Editing a nanobody against a DUF1934 protein

The target is a DUF1934 domain-containing protein from Eubacteriales: MSRDVTIFLRSSQRYPQQEPEEMELTVHGKLYFRCGCFFVSYEESAMTGMEGTRTTLKVEPGRVEIIRTGKNHSRLCFQEGLRHESPYRTPYGLLQLATVTHSLTSRMGQDGGALSIRYQVELDGQLASENHLQIEVRP

The starting nanobody, numbered sequentially along its chain: QVQLVESGGGLVQAGGSLRLSCAASGFTFDPIHAYWYRQAPGKEREWVAAIYILEDKTEYADSVKGRFTISRDNAKNTVYLQMNSLKPEDTAVYYCYVLDDGEYWGQGTQVTVSA

Co-folded model of the target and the binder:
Amino acid sequence: MSRDVTIFLRSSQRYPQQEPEEMELTVHGKLYFRCGCFFVSYEESAMTGMEGTRTTLKVEPGRVEIIRTGKNHSRLCFQEGLRHESPYRTPYGLLQLATVTHSLTSRMGQDGGALSIRYQVELDGQLASENHLQIEVRP
Amino acid sequence: QVQLVESGGGLVQAGGSLRLSCAASGFTFDPIHAYWYRQAPGKEREWVAAIYILEDKTEYADSVKGRFTISRDNAKNTVYLQMNSLKPEDTAVYYCYVLDDGEYWGQGTQVTVSA
Repeated sequence: MSRDVTIFLRSSQRYPQQEPEEMELTVHGKLYFRCGCFFVSYEESAMTGMEGTRTTLKVEPGRVEIIRTGKNHSRLCFQEGLRHESPYRTPYGLLQLATVTHSLTSRMGQDGGALSIRYQVELDGQLASENHLQIEVRP
Repeated sequence: QVQLVESGGGLVQAGGSLRLSCAASGFTFDPIHAYWYRQAPGKEREWVAAIYILEDKTEYADSVKGRFTISRDNAKNTVYLQMNSLKPEDTAVYYCYVLDDGEYWGQGTQVTVSA
């Protein structure tokens, strides 16, 4: 069973010695429940540079995974205090990406919800950005 | 405990067809998102096709569009890849991938297309 939802995304990224860059998007997707977890799925577009990619959020109490499939395949895991490493494919080669989750709040139910993740990104062991991702899901 | 098993690979001449199957062993297999990926020798794994069951939608990589069809048999909970008009560049190990309550990969099945 699934439900059509509107997804409001707000993203803030701060690179060293630069002002924060912010993005807001509204997309349409699906909310579904499976094996004790809520999932939110939507297609990426050219606006995010990931056309041909589907993003799926797996939301558990205290843990969020961002899974990308299709042209871009990746899995990022977020949990307060977690350092998660994953390979990161770019047009110019493969990098070792790590995310360090500073805070995570999430609330997801059959009628939608919200999540907020503050984290930093490291590329090949070097701090690359500080990030705040906020997602709101409404039926 | 859940294992994905691909089948249907083999050797085929260019222009020929093969149908790959992906099924789970052990428990009832009811995927929400299912995919085929492939990996040719010395190359990175690449996406081939996707079926988004909740949206009744399929997508294909440009290299296979019009020649390959991903589908699902609701009665058998089996995902298929029908490969027509095969070319030597389609030679690869083909992997079934399912995103459900987690990520699941099959062991792969070899497809070899001779000129």

All structures and binding outcomes here come from computation, not measurement.

1. Q: The starting nanobody is the first baseline, and its His33 (CDR1) and Tyr52 (CDR2) both rest against target Arg54. What does H33D/Y52N do? A: It is predicted to be severely damaging, and no reliable pose emerges. Losing both rings may leave Arg54 poorly covered, even with an acid nearby. The edits are dropped, as they are whenever a variant fails to beat the baseline.

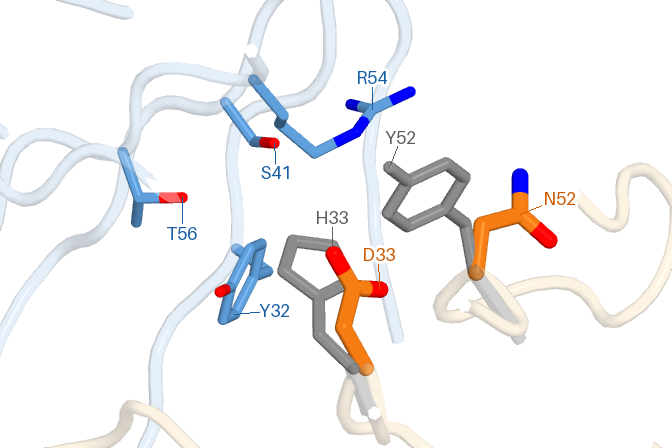
H33D/Y52N laid onto the earlier pose near target Tyr32, Ser41, Arg54 and Thr56, with old side chains gray, new ones orange and target residues blue. In every panel, a dashed line is a polar contact in that particular model; the text follows the consensus of the predictions, so the two can differ.

2. Q: Binder Tyr35 (CDR1) hydrogen-bonds to and leans on target Thr69. In CDR3, Leu99 touches target Thr56 and Ile67, and Asp100 forms a salt bridge with target Arg34. How does Y35K/L99F/D100G fare? A: It is computed to be highly unfavorable and cannot be placed with confidence. Adding a lysine and removing an acid plausibly suits this basic surface badly, though no edit is isolated.

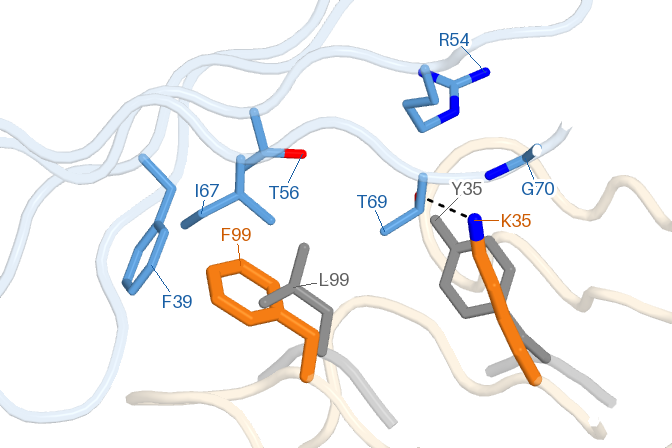
L99F and Y35K near target Phe39, Thr56, Ile67 and Thr69.

3. Q: What about I32M/Y35N/D101L? Binder Ile32 (CDR1) lies against target Tyr32 and Arg34, Tyr35 holds target Thr69, and Asp101 (CDR3) touches target Cys35 while its backbone bonds to target Lys58. A: The variant is predicted to be neutral. Met32 meets target Arg34 and Phe39, Asn35 only grazes Thr69, and Leu101 keeps the old contacts. A backbone hydrogen bond needs no particular side chain, which may explain the tolerance at 101.

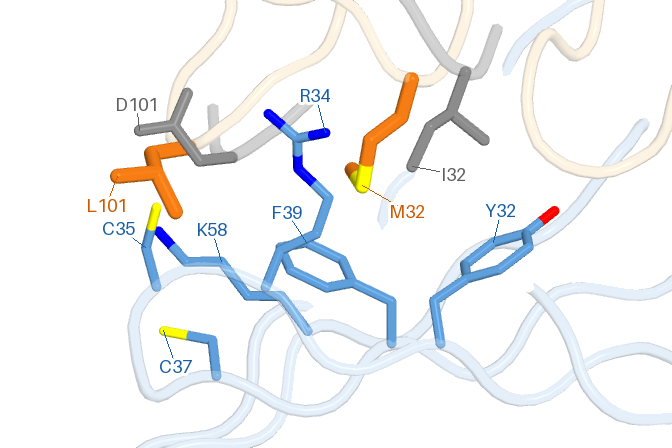
D101L and I32M near target Tyr32, Arg34, Cys35, Phe39 and Lys58.

4. Q: Binder Phe29 (CDR1) has no lasting contact, while Tyr52 rests on target Arg54. What follows from F29E/Y52F? A: This pair is predicted to strengthen binding and becomes the baseline. Glu29 takes over the salt bridge to target Arg34 from binder Asp30, adding packing and a backbone hydrogen bond. Phe52 still covers Arg54. The fuller grip on Arg34 is the likelier cause, but the edits are not tested separately.

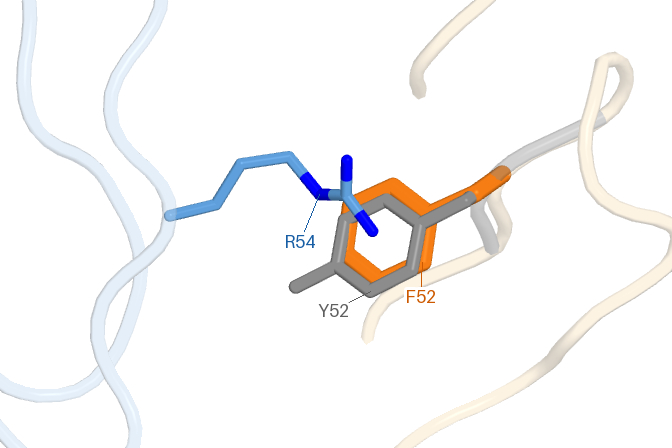
Y52F beside target Arg54.

5. Q: Binder Glu55 (CDR2) touches target Lys30 and pairs with target Arg54, though it lies near acidic target Glu43. Binder Glu103 (CDR3) hydrogen-bonds to target His73. What is expected of E55R/E103S? A: It is predicted to be very harmful, leaving no trustworthy pose. An arginine at 55 would face the positive charges of Lys30 and Arg54, and serine may be too short to reach His73.

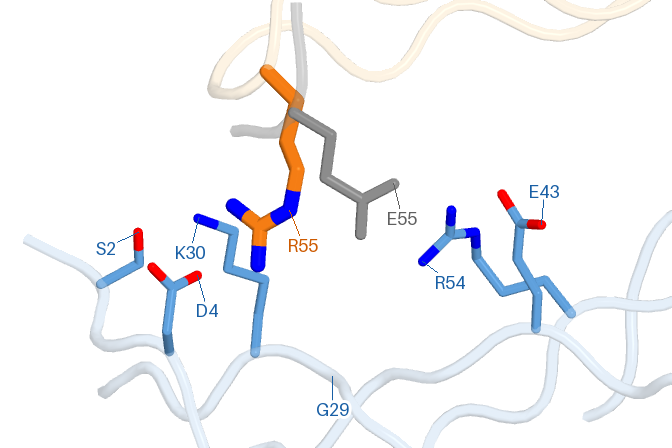
E55R laid onto the earlier pose near target Lys30, Glu43 and Arg54.

6. Q: How does D100S/E103F perform, given that binder Asp100 pairs with target Arg34 and Glu103 bonds to target His73? A: Predicted binding weakens sharply. Ser100 hardly reaches the target, and Phe103 settles on target Thr56 and Ile67. Binder Leu99 trades Ile67 for target Phe39, and Asp101 loses its bond to target Lys58. The new greasy contact apparently cannot repay the polar ones lost from CDR3.

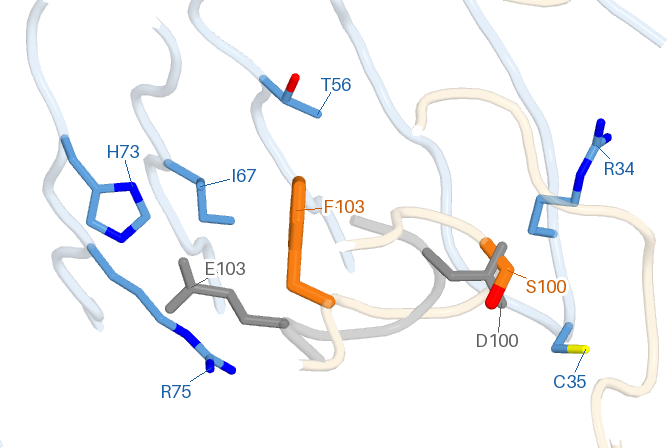
E103F and D100S near target Arg34, Ile67, His73 and Arg75.

7. Q: Binder Ile32 touches target Tyr32 and Arg34, His33 now only skims the target, and Phe52 covers target Arg54. What happens with I32L/H33F/F52E? A: The set is predicted to be tolerated, with no gain. Leu32 adds target Phe39, and Phe33 lies against target Ser41 and Arg54. Glu52 bonds to Tyr32 and takes over the Arg54 salt bridge from binder Glu55, but sits near target Glu43. Attraction and repulsion may roughly cancel.

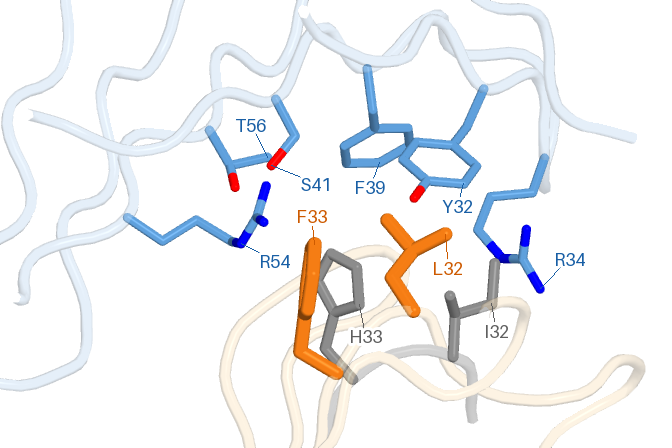
I32L and H33F near target Tyr32, Arg34, Phe39, Ser41 and Arg54.

8. Q: In CDR3, binder Tyr97 rests on target Thr69 and His73, and Asp101 meets target Cys35 and Lys58. What does Y97D/D101S bring? A: It is predicted to be strongly deleterious. The pose moves, Asp97 pairs with target Arg75, and Ser101 makes only glancing contact. Framework Tyr37 of the binder loses its hydrogen bonds to target Gly70 and His73, suggesting that the Tyr97 ring helps seat this side of the nanobody.

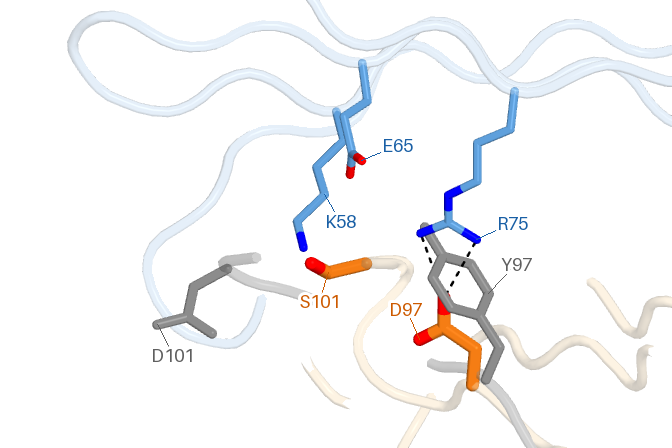
D101S and Y97D near target Lys58, Glu65 and Arg75, with the old binder laid onto the new pose.

9. Q: Binder Tyr35 and Tyr97 both lean on target Thr69, and Tyr97 also on target His73. What is the result of Y35T/Y97R? A: The computed effect is highly unfavorable. Thr35 scarcely meets Thr69, Arg97 keeps only His73, and binder Tyr37 loses its bond to target Gly70. Since the variant with Asn35 is tolerated, suspicion falls more on Arg97, or on removing both rings together.

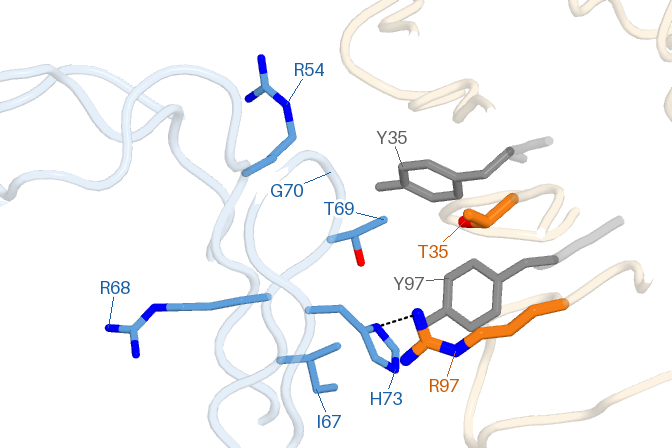
Y97R and Y35T near target Ile67, Thr69, Gly70 and His73.

10. Q: Binder Leu54 (CDR2) touches target Ser2 and Tyr32, Glu55 meets target Lys30 and Arg54, and Leu99 sits on target Thr56 and Ile67. How does L54Y/E55D/L99Y compare? A: It is predicted to weaken binding. Yet Tyr54 adds target Met1, Asp55 keeps the salt bridge to Arg54, and Tyr99 adds target Phe39. The contacts do not account for the loss.

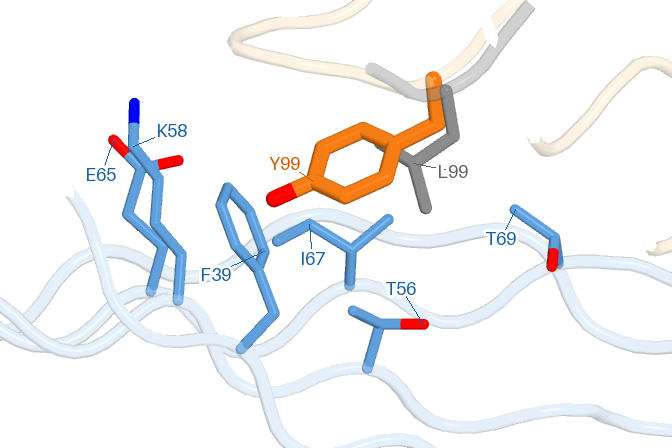
L99Y near target Phe39, Thr56, Lys58 and Ile67.

11. Q: Binder Thr28 (CDR1) brushes target Cys35, Asp101 meets Cys35 and target Lys58, and Glu103 bonds to target His73. What does T28I/D101M/E103W do? A: It is predicted to be very damaging. Ile28 makes no lasting contact, Met101 preserves the old ones, and Trp103 lies on target Ile67 and Arg75 without the His73 bond. Binder Glu29 also loses its salt bridge to target Arg34. These lost polar links probably outweigh the added packing.

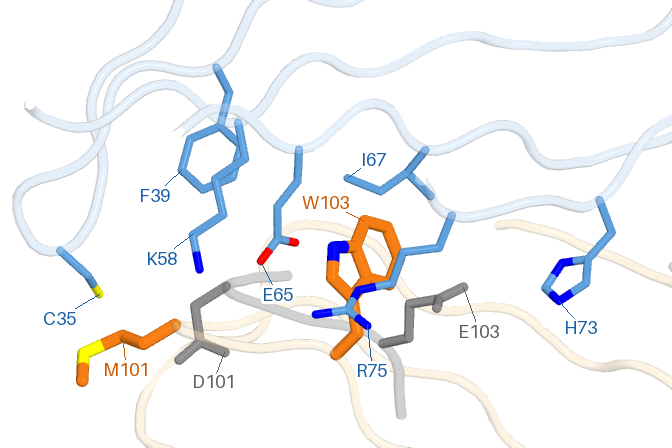
E103W and D101M near target Cys35, Lys58, Ile67, His73 and Arg75.

12. Q: With binder Phe52 on target Arg54 and Glu103 bonded to target His73, what comes of F52Y/E103V? A: Binding is predicted to weaken greatly. Tyr52 still covers Arg54, while Val103 touches only target Ile67. Because Tyr52 merely restores the starting residue, the loss of Glu103 is the likelier cause.

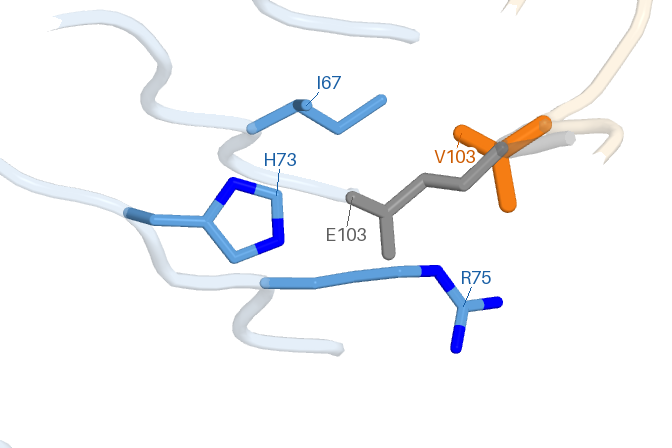
E103V near target Ile67, His73 and Arg75.

13. Q: Binder His33 skims the target, Leu54 touches target Ser2 and Tyr32, and Gly102 (CDR3) has no lasting contact. How does H33F/L54E/G102D fare? A: It is predicted to be beneficial and becomes the baseline. Phe33 lies against target Arg54 and Thr69. Glu54 keeps Tyr32 and hydrogen-bonds to the backbone of target Met1 and Ser2, and to the Ser2 side chain. Asp102 and binder Glu103 both pair with target Arg75, while Leu99 leaves target Ile67. The acids appear to find unused polar partners, though the credit belongs to the set.

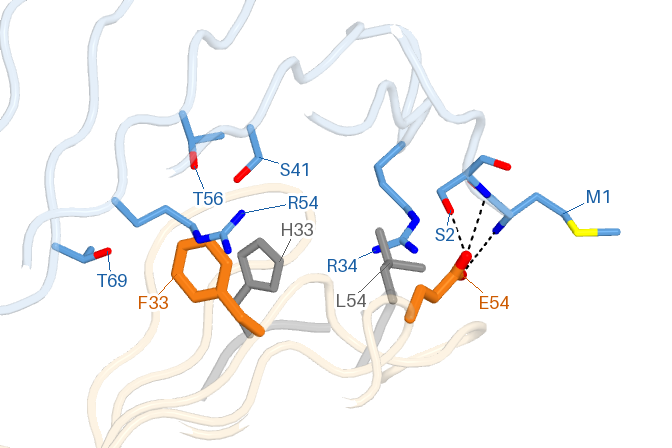
L54E and H33F near target Met1, Ser2, Arg54 and Thr69.

14. Q: Binder Glu59 (CDR2) sits near the like charge of target Glu43, and Tyr97 rests on target Thr69 and His73. What is the effect of E59D/Y97R? A: It is computed to be highly unfavorable. Neither new residue holds a contact, the pose changes, and binder Phe33 leaves target Arg54 and Thr69. This again points to Tyr97 as a support for the binding orientation.

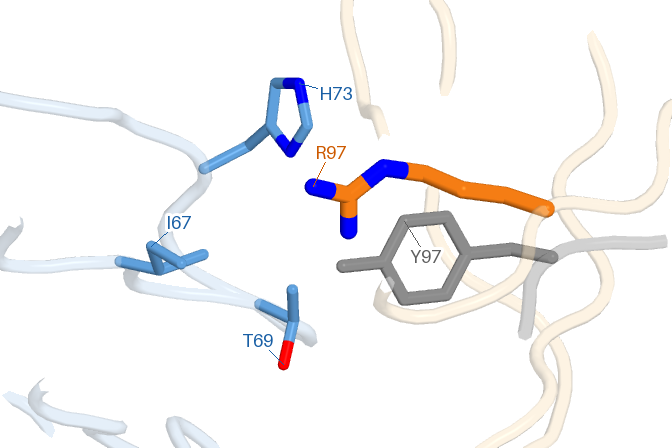
Y97R near target Ile67, Thr69 and His73.

15. Q: Binder Phe33 and Phe52 both cover target Arg54, Phe33 also meets target Thr69, and Asp100 pairs with target Arg34. What about F33T/F52I/D100L? A: The variant is predicted to be harmless but no better. Thr33 only grazes Arg54, Ile52 still packs there, and Leu100 lies on Arg34 and target Cys35. Binder Glu54 gives up its backbone partners at the target's N-terminus and pairs with Arg34, perhaps making up for Asp100.

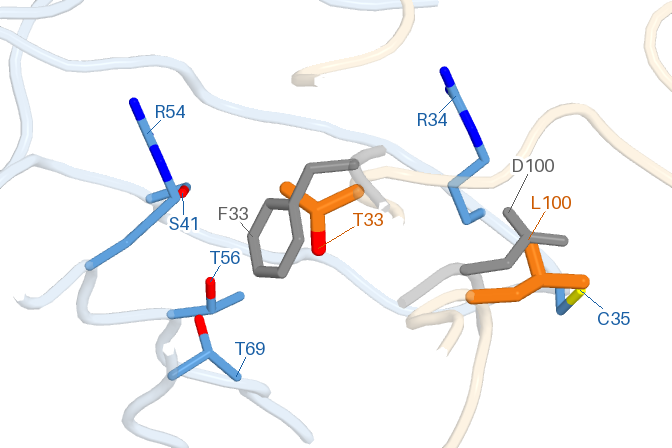
D100L and F33T near target Arg34, Cys35, Arg54 and Thr69.

16. Q: Binder Asp30 (CDR1) bonds through its backbone to target Arg34, and Glu59 lies near target Glu43. What does D30T/E59I yield? A: It is predicted to be harmful. Thr30 keeps the backbone bond and Ile59 has no lasting contact. Elsewhere, binder Phe33 slips off target Thr69 and Glu54 loses its bond to target Met1. The edited sites offer no clear explanation, though less negative charge may matter.

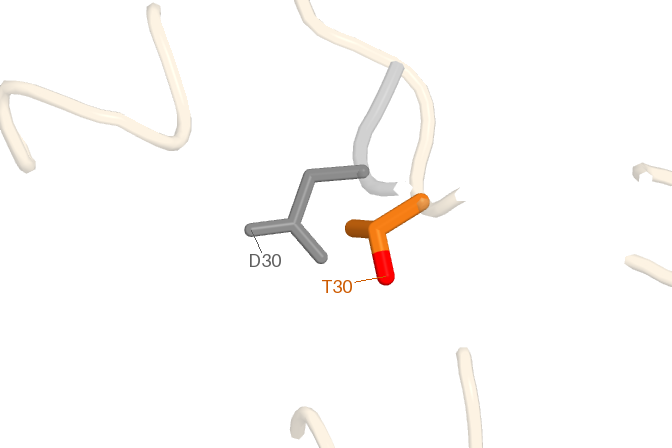
D30T, with no target residue near enough to be drawn.

17. Q: Binder Phe52 covers target Arg54, Glu54 bonds to target Met1 and Ser2, and Asp102 pairs with target Arg75. How does F52Q/E54L/D102G turn out? A: It is predicted to be strongly deleterious. Gln52 hardly reaches Arg54, Leu54 keeps only target Tyr32, and Gly102 loses the salt bridge. Binder Glu55 also switches its salt bridge from Arg54 to target Lys30. This fits a role for the acids at 54 and 102, although F52Q may share the blame.

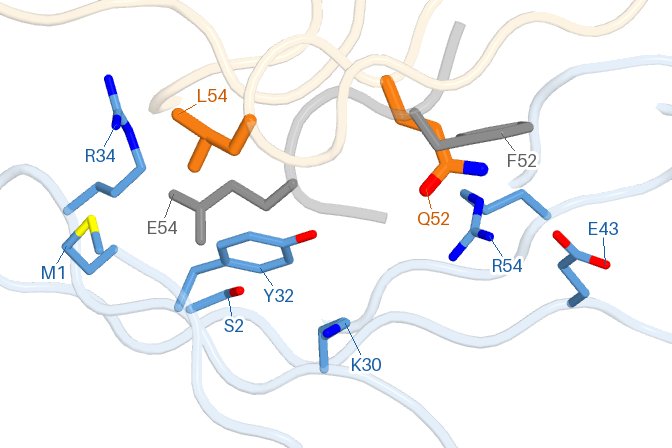
E54L and F52Q near target Met1, Ser2, Tyr32 and Arg54.

The best design overall is variant 13, which carries F29E/H33F/Y52F/L54E/G102D. It has a confidently modelled interface and is predicted to bind far better than the start: QVQLVESGGGLVQAGGSLRLSCAASGFTEDPIFAYWYRQAPGKEREWVAAIFIEEDKTEYADSVKGRFTISRDNAKNTVYLQMNSLKPEDTAVYYCYVLDDDEYWGQGTQVTVSA

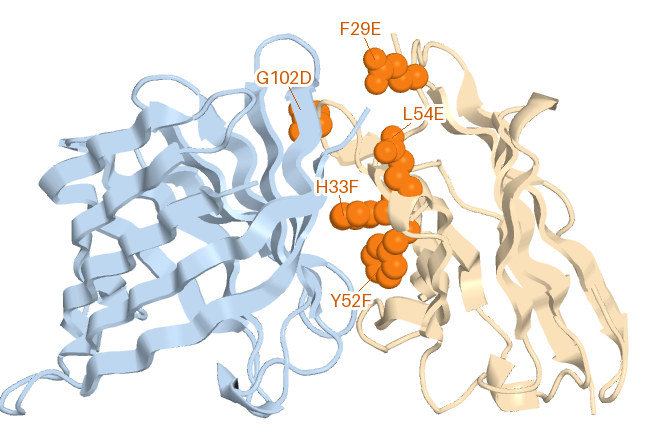
The final complex, with the target pale blue, the binder pale orange and side chains that differ from the start as orange spheres.

The predictions favor an acidic binder for this target's basic strands. Binder Glu29 and Asp100 pair with target Arg34, Glu55 with Arg54, and Asp102 and Glu103 with Arg75, while Glu54 bonds to the target's N-terminus. Glu103 also holds target His73, and every variant replacing it fares much worse. Charge still has to match locally, as where binder Lys57 pairs with target Glu43.

The predictions also favor aromatic rings against target Thr69 to His73, above all binder Tyr97, accompanied by Tyr35 and the untested framework residues Tyr37, Trp47 and Trp105. Target Arg54 is covered by binder Phe33 and Phe52, although Thr33 with Ile52, or Phe33 with Glu52, is tolerated in combination. Binder positions 32 and 101 have some room for aliphatic alternatives.

The changes to avoid are a charge at 97, loss of glutamate at 103, a basic residue at 35 or 55, an amide at 52 and a ring at 99. Each appears only alongside other edits, so these cautions are inferences from the predicted pattern.